# Substitutions in an antibody Fv directed at a bacterial acyltransferase

The starting design was an antibody Fv modelled against a bacterial acyltransferase, where it covered a strand, nearby loops and part of a helix. All structures and effects described here were computed, not measured by experiment. Residues are numbered sequentially along each chain.

Target: MTIFSSNHNYNRPSSLPYDSLDIHKPVVIKDFVWCGANVTILPGVCIEEGVVIGAGSVVTRNIPKYAVIGGNPASVIKYRDQDAFEKLKKENKFN

Starting design: VH: EVQLQESGPSLVKPSQTLSLTCSVTGDSITDRIWSWIRKFPGNKLEYMGYISDSGRTDYHPSLKSRISITRDTSKNQYYLQLNSVTTEDTATYYCARFQLAYWGQGTSVTVSS VL: DIVLTQSPATLSVTPGDSVSLSCRASQSLDDDLHWYQQKSHESPRLLIKYTTESLSGIPSRFSGSGSGTDFTLSINSVETEDFGMYFCQQANTVHWTFGGGTKLEIK

Backbone model:
């Protein structure tokens, strides 16, 4: 898993392709996130609790709770079972 | 146990906004994701969208230009607004907890002049 | 969108009969197929999730089977309380869709 928390100032730079200013945006990954191999997470992304990230995904946007995501750019494919997740969490059945 | 109850008008005129309330007891709306579904005459069910525990929304693309789902966490309520209704929006509207294990009783809404 | 085709549209049976309700999908759902019952003047009730998982309190006479594009809800020895509408629903995509329903009615 590769996480970027900064990027170049490409949008309104004083030089091309970018200037000396770096733009910093923290990445937040909540509890119980499962991440496949070779995942990339871009600056400023928040990944909510219980998200499943498919292998090879590039995460460019905030990801809602329980989402199963994949692709580049990653998108929500489906949702995992909310009630099953919360029951296991309440019963402390962690792996 | 979780209970959901819809409330709102049963008659709405064309071009107006349909506004419905879902009152939730037995669960905090900030702990789960919550949905709206409707059933047309003729038994056709349509999933409309949700509001997440963090307040994010997702809507069926066919409704995206007209639908809004909001909430009031202090009242433990969430809301449906559907703009510019037509007679084709006549349906029974249900609120439900996400993935639809718990449903409200439904409220019948007629769109008519 | 994924189209779910339920058959038959109506199934007339006598209490004690065993029946099977079909749901066919326009594309593979893996096991992301759920079954609902709706009786007159009631809300839908989730019976079976993920093709085979019965919810708590659902009578054991209800069971689900299938995979991919072909799914079946079976009711072993139908009881009078079982008459009503049955819907399948897919959750394999973000925009959930329902089948058109099967009406189970007394013969």
């Amino acid at each position: 898993m590769t996480i970027f928390s900064s990027n170049h100032n490409y949008n309104r730079p004083s030089s091309l392709p970018y200037d000396s200013l770096d733009i910093h945006k923290p990445v937040v990954i909540k509890d119980f996130v499962w991440c496949g191999a070779n995942v990339t997470i871009l600056p400023g992304v928040c990944i909510e609790e219980g998200v499943v990230i498919g292998a090879g995904s590039v995460v460019t946007r905030n990801i809602p709770k329980y989402a199963v995501i994949g692709g580049n750019p990653a998108s929500v494919i489906k949702y995992r079972d909310q009630d099953a997740f919360e029951k296991l969490k309440k019963e402390n059945k962690f792996n | 146990e979780v209970q959901l109850q819809e409330s709102g008008p049963s008659l709405v005129k064309p071009s107006q906004t349909l506004s419905l309330t879902c009152s939730v007891t037995g669960d905090s709306i900030t702990d789960r994701i919550w949905s709206w579904i409707r059933k047309f005459p003729g038994n056709k069910l349509e999933y409309m969208g949700y509001i997440s525990d963090s307040g994010r929304t997702d809507y069926h693309p066919s409704l995206k230009s007209r639908i809004s789902i909001t909430r009031d966490t202090s009242k433990n309520q969430y809301y449906l607004q559907l703009n510019s209704v037509t007679t084709e929006d006549t349906a029974t509207y249900y609120c439900a907890r996400f993935q639809l294990a718990y449903w409200g009783q439904g409220t019948s809404v007629t769109v008519s002049s | 969108d994924i189209v779910l085709t339920q058959s038959p549209a109506t199934l007339s049976v006598t209490p004690g009969d065993s029946v099977s309700l079909s749901c066919r999908a326009s594309q593979s759902l893996d096991d992301d197929l759920h079954w609902y019952q709706q009786k007159s003047h009631e809300s839908p009730r989730l019976l079976i999730k993920y093709t085979t998982e019965s919810l708590s309190g659902i009578p054991s006479r209800f069971s689900g089977s299938g995979s991919g594009t072909d799914f079946t809800l079976s009711i072993n020895s139908v009881e009078t309380e079982d008459f009503g509408m049955y819907f399948c629903q897919q959750a394999n995509t973000v925009h959930w869709t329902f089948g058109g329903g099967t009406k189970l009615e007394i013969k």

Heavy Tyr50, heavy Phe98 and light Val94 gathered around target Tyr79, while heavy Ile33 lay against target Tyr66. Heavy Gln99 and light Tyr50 hydrogen-bonded to the target backbone between Arg80 and Gln82. Salt bridges joined heavy Arg32, Asp53 and Arg97 to target Glu86, Lys65 and Asp83, respectively, and light Asp32 and Lys49 to target Lys78 and Asp81.

## 1. Light Tyr50Asp

Predicted binding deteriorated after light Tyr50Asp. The CDR-L2 tyrosine had rested against target Asp81 and hydrogen-bonded to its backbone. The mutant could not be placed reliably, but exchanging that ring for a carboxylate beside an acidic residue plausibly replaced attraction with repulsion. Tyrosine was retained.

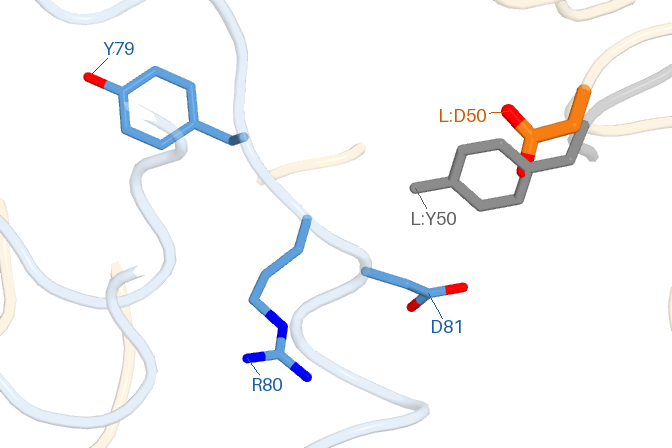
Light Tyr50Asp beside target Tyr79, Arg80 and Asp81, with the old side chain gray, the new one orange and target residues blue. Only one of the repeated predictions is pictured each time, with dashes for its possible hydrogen bonds; some don't hold up in repeat predictions, and the text doesn't count them.

## 2. Heavy Ile33Lys and Asp53Trp

Carrying heavy Ile33Lys and Asp53Trp, the binder formed a far weaker predicted interaction than the starting design. Ile33 in CDR-H1 had contacted target Tyr66 and Gln82, and Asp53 in CDR-H2 had paired with target Lys65. No dependable model of the complex emerged. Charge at a nonpolar site or bulk in place of a salt bridge could have been responsible, and both substitutions were discarded.

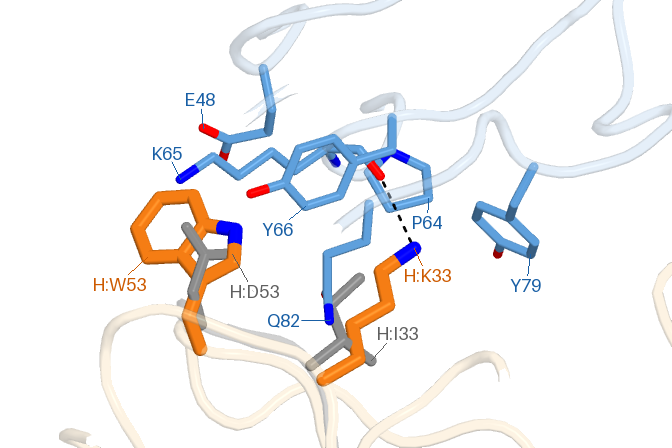
Heavy Ile33Lys and Asp53Trp with target Glu48, Pro64, Lys65, Tyr66, Tyr79 and Gln82.

## 3. Heavy Phe98Tyr

Modelled binding was preserved under heavy Phe98Tyr. Either ring at this CDR-H3 position lay against target Tyr79 and Gln82, and the added hydroxyl made no hydrogen bond to the target. Neighbouring contacts shifted without net benefit, with heavy Ile33 moving from target Tyr66 to Tyr79. Phenylalanine stayed.

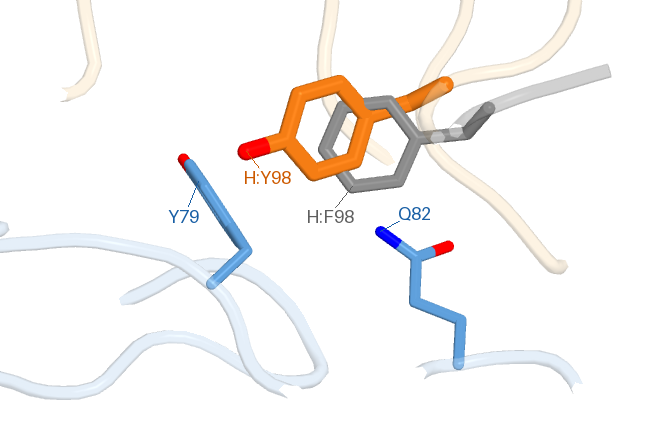
Heavy Phe98Tyr with target Tyr79 and Gln82.

## 4. Heavy Arg56Gln

Predicted binding remained comparable after heavy Arg56Gln. The CDR-H2 arginine had only grazed target Asn62, Ile63 and Pro64, whereas the shorter glutamine settled against Asn62. Heavy Asp53 also exchanged its salt bridge with target Lys65 for a hydrogen bond to that residue's backbone. These changes apparently balanced, and the starting design remained the best so far.

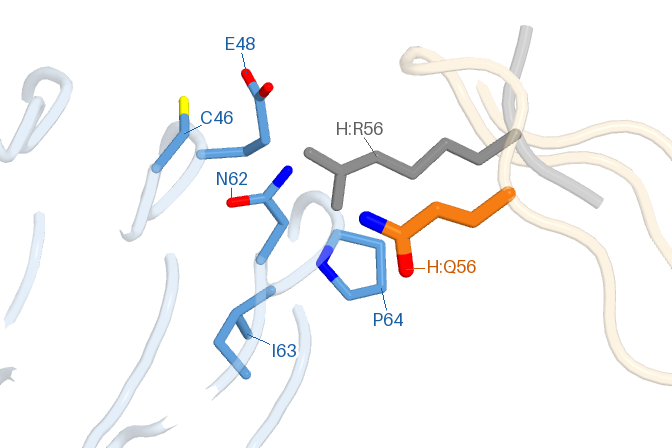
Heavy Arg56Gln with target residues including Asn62, Ile63 and Pro64.

## 5. Heavy Tyr50Trp

With heavy Tyr50Trp, the computed interaction matched that of the starting design. This CDR-H2 position lost its hydrogen bond to target Tyr79, but the larger ring still lay against that residue and also reached target Pro64. The extra packing may have offset the lost bond. The substitution was not adopted.

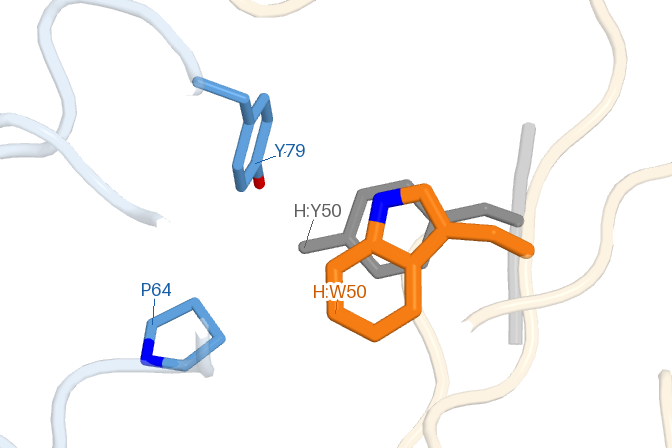
Heavy Tyr50Trp with target Pro64 and Tyr79.

## 6. Heavy Ser54Asn

Predicted binding was improved under heavy Ser54Asn. The CDR-H2 serine had scarcely reached target Glu48, whereas the longer asparagine met target Pro64, as heavy Ser52 now did too. The salt bridge to target Lys65 passed from heavy Asp53 to heavy Asp31, and heavy Ile33 shifted from target Tyr66 to Tyr79. A closer fit around the proline probably contributed, and this mutant became the best design so far.

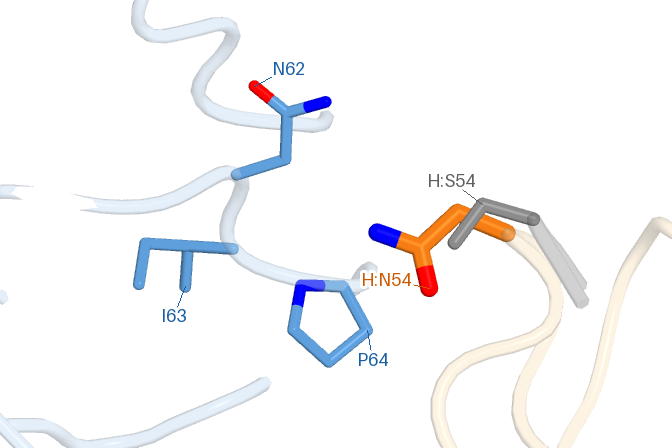
Heavy Ser54Asn with target Asn62, Ile63 and Pro64, the previous binder superimposed on the new pose.

## 7. Light Ala91Gln

Modelled binding remained comparable after light Ala91Gln. Both residues at this CDR-L3 position only brushed target Lys78, so the longer amide found no partner. Elsewhere, heavy Gln99 engaged target Gln82, while heavy Asp31 lost its salt bridge to target Lys65. Alanine was kept.

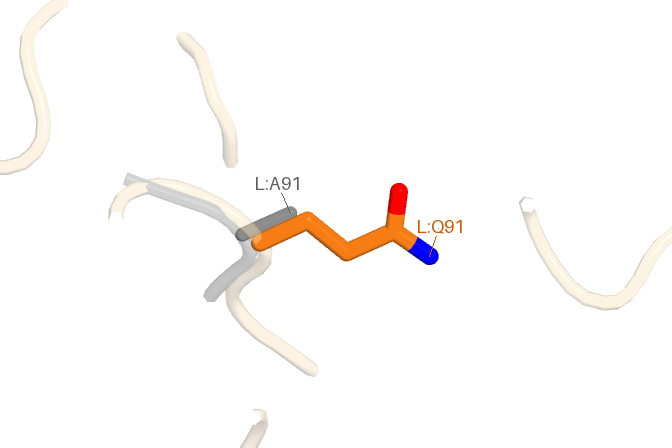
Light Ala91Gln, with no target residue near enough to be drawn.

## 8. Light Thr93Ser

The light Thr93Ser mutant matched the best design so far in predicted binding. Both side chains sat at the edge of the interface in CDR-L3, in marginal contact with target Ile77, suggesting that the threonine methyl group contributed little. The substitution was not carried forward.

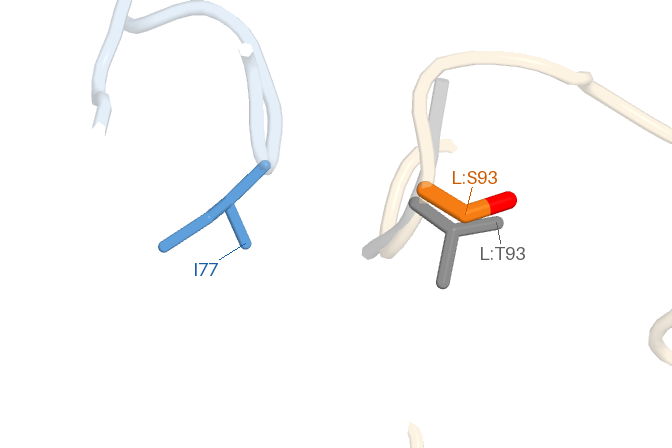
Light Thr93Ser with target Ile77.

## 9. Heavy Asp53Ile

Computed binding was impaired under heavy Asp53Ile. Although close to the like charge of target Glu48, the aspartate had fitted against target Pro64 and Lys65 and hydrogen-bonded to the Lys65 backbone. Isoleucine touched target Lys65 and Tyr66 but could not supply that bond, and heavy Asp31, Ser52 and Arg56 also lost contacts. The polar anchor seemed to outweigh any repulsion, and aspartate was retained.

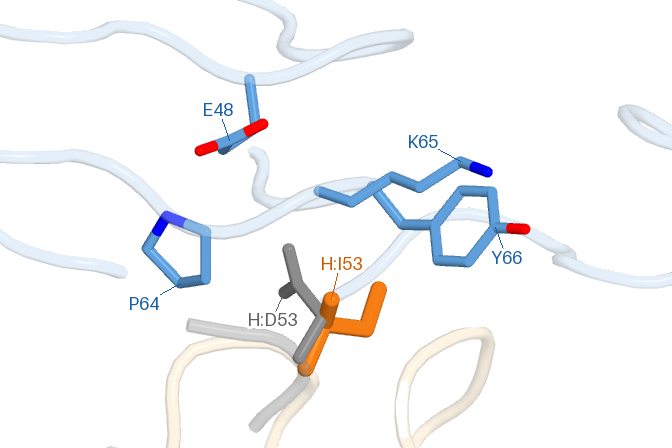
Heavy Asp53Ile with target Glu48, Pro64, Lys65 and Tyr66.

## 10. Heavy Ile33Leu

Predicted binding improved after heavy Ile33Leu. Isoleucine had contacted only target Tyr79, whereas leucine, which branches farther from the backbone, spanned both Tyr66 and Tyr79. Its shape likely suited this aromatic surface better. Heavy Gln99 also engaged target Gln82, and heavy Asp31 traded its salt bridge with target Lys65 for a backbone hydrogen bond, although light Val94 left target Tyr79. Leu33 joined Asn54 in the retained heavy chain.

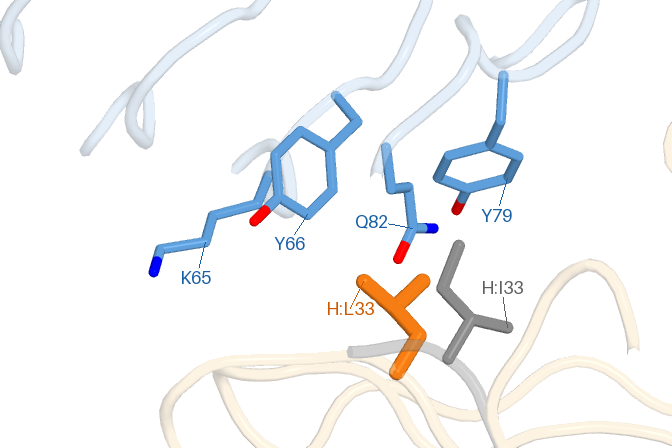
Heavy Ile33Leu with target Lys65, Tyr66, Tyr79 and Gln82.

## 11. Heavy Phe98Tyr

Carrying heavy Phe98Tyr in this newer background, the binder formed a modelled interaction equal to that of the best design so far. The ring's contact moved from target Tyr79 to Gln82. Heavy Leu33 lost target Tyr66, while light Val94 regained target Tyr79 and heavy Gln99 hydrogen-bonded to target Asp81. Contacts again appeared merely redistributed, and phenylalanine stayed.

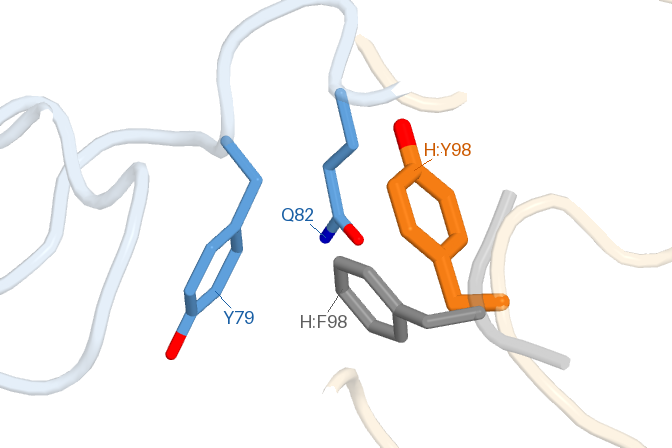
Heavy Phe98Tyr beside target Tyr79 and Gln82.

## 12. Heavy Tyr50Phe

Predicted binding was impaired under heavy Tyr50Phe. The ring still met target Tyr79, but without the hydroxyl its hydrogen bond disappeared, and heavy Ser52, Asp53 and Asn54 all lost contact with target Pro64. The bond may have helped seat CDR-H2, with phenylalanine lacking the extra reach by which tryptophan had seemingly compensated. Tyrosine was kept.

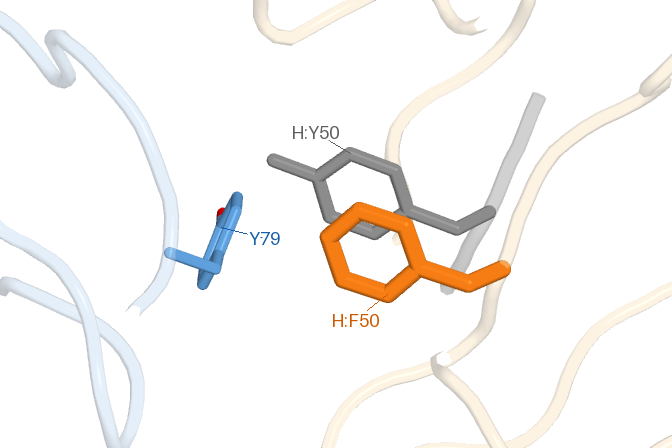
Heavy Tyr50Phe with target Tyr79.

## 13. Heavy Arg56Gln

Computed binding improved after heavy Arg56Gln was introduced into the best design so far. Here the arginine had hydrogen-bonded to the backbone of target Asn62 but lay near target Arg61. Glutamine kept the bond and removed the like-charge pairing. In mutant 4 the replaced arginine had been only loosely engaged, which may explain why the same substitution was neutral then. This time it was carried forward.

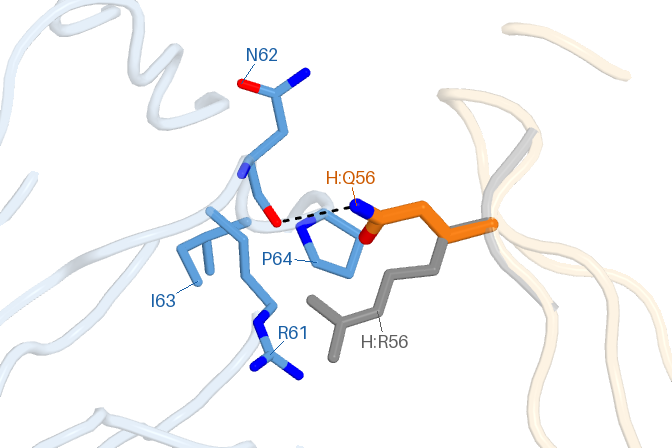
Heavy Arg56Gln with target Arg61, Asn62, Ile63 and Pro64.

## 14. Heavy Asp53Gly

With heavy Asp53Gly, the predicted interaction was far weaker than that of the best design so far. Glycine made no lasting contact, giving up the packing against target Pro64 and Lys65 and the bond to the Lys65 backbone. Heavy Ser52 and Asn54 also left the proline, and new CDR-H1 contacts did not compensate. Added flexibility may have further unsettled the loop. The mutant was discarded.

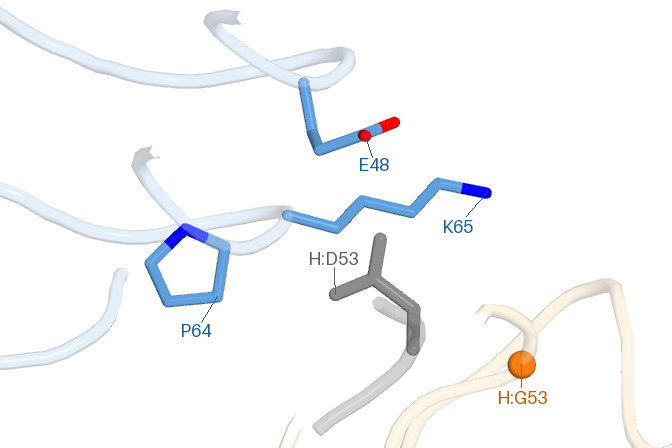
Heavy Asp53Gly with target Glu48, Pro64 and Lys65.

## 15. Heavy Asp31Arg and Tyr102Asn

Modelled binding was impaired under heavy Asp31Arg and Tyr102Asn. Position 31 in CDR-H1 kept its backbone hydrogen bond to target Lys65, while position 102 in CDR-H3 lost a faint contact with target Asp83. Heavy Arg32 left target Tyr66, switched its salt bridge from target Asp83 to Glu86 and approached Lys65. Crowded positive charge was a plausible cause, but neither substitution was tested alone, and neither was kept.

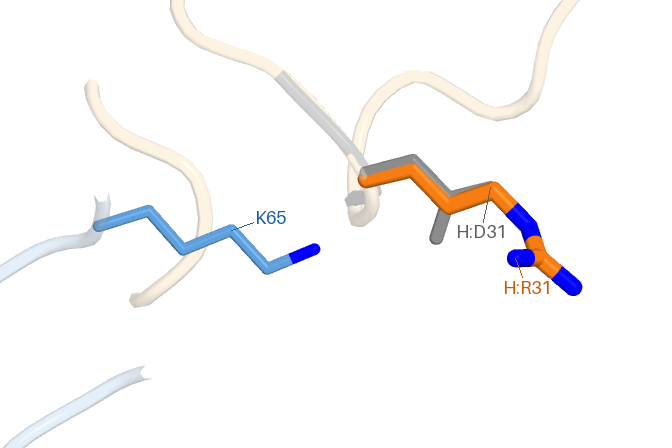
Heavy Asp31Arg with target Lys65.

## 16. Heavy Ser52Ala and Ala101Arg

Predicted binding improved after heavy Ser52Ala and Ala101Arg. Ala52 in CDR-H2 maintained the contact with target Pro64, and Arg101 in CDR-H3, like the alanine before it, only skimmed target Asp83. Heavy Asn54 gained contact with target Glu48. A nonpolar group beside proline or a positive charge near aspartate might have helped, but the contacts did not establish which. Both substitutions were adopted.

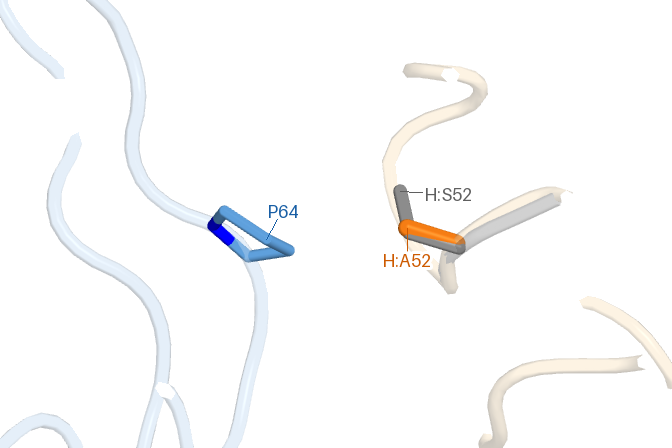
Heavy Ser52Ala with target Pro64.

## 17. Heavy Leu33Arg and light Asp32His

Carrying heavy Leu33Arg and light Asp32His, the binder formed a weaker computed interaction than the best design so far. The arginine still met target Tyr79 and bonded to the target Lys65 backbone, but lost leucine's contact with Tyr66. In CDR-L1, histidine lay against target Lys78 without the former salt bridge, although light Asn92 gained a hydrogen bond to that lysine. Either loss could have mattered, and the pair was discarded.

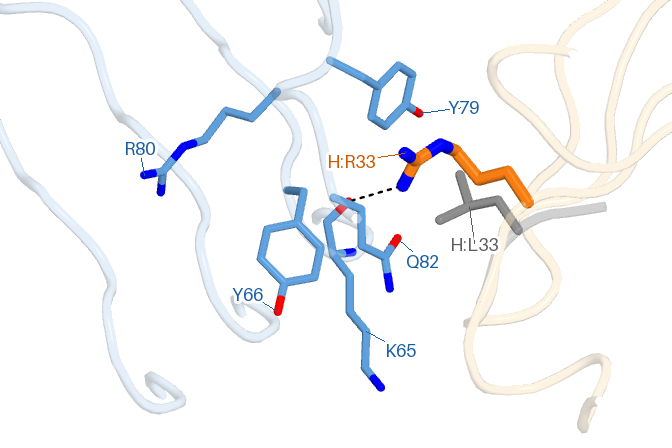
Heavy Leu33Arg with target Lys65, Tyr66, Tyr79, Arg80 and Gln82.

## The final design and the target's preferences

The best design overall was mutant 16, which carried heavy Ile33Leu, Ser52Ala, Ser54Asn, Arg56Gln and Ala101Arg with an unchanged light chain. Its predicted binding was far better than that of the starting design, and its interface was modelled with confidence.

Final design: VH: EVQLQESGPSLVKPSQTLSLTCSVTGDSITDRLWSWIRKFPGNKLEYMGYIADNGQTDYHPSLKSRISITRDTSKNQYYLQLNSVTTEDTATYYCARFQLRYWGQGTSVTVSS VL: DIVLTQSPATLSVTPGDSVSLSCRASQSLDDDLHWYQQKSHESPRLLIKYTTESLSGIPSRFSGSGSGTDFTLSINSVETEDFGMYFCQQANTVHWTFGGGTKLEIK

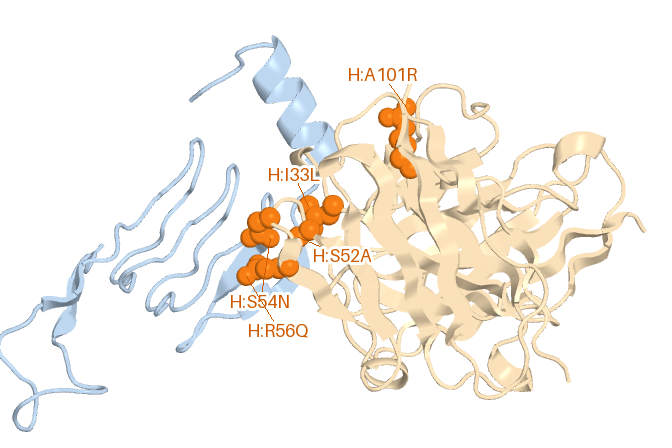
The final complex, with the target pale blue, the binder pale orange and side chains that differ from the start as orange spheres.

The predictions favored nonpolar and aromatic packing around target Tyr66 and Tyr79, supplied by leucine at heavy 33, phenylalanine or tyrosine at heavy 98, and tyrosine or tryptophan at heavy 50. Along the target loop from Asn62 to Lys65, they favored a closely seated CDR-H2, with a backbone-binding aspartate at heavy 53, asparagine at heavy 54 and neutral glutamine at heavy 56. Heavy Ala52 and Arg101 were supported only as a pair. Charge complementarity persisted in the final model, where heavy Arg97, light Lys49 and light Asp32 paired with target Asp83, Asp81 and Lys78, respectively.

The predictions argued against aspartate in place of light Tyr50 beside target Asp81, phenylalanine at heavy 50, and isoleucine or glycine at heavy 53. Positive charge at heavy 31 or 33, tryptophan at heavy 53, and loss of light Asp32 or heavy Tyr102 also appeared unfavorable, with less certainty because each was tested only alongside another substitution.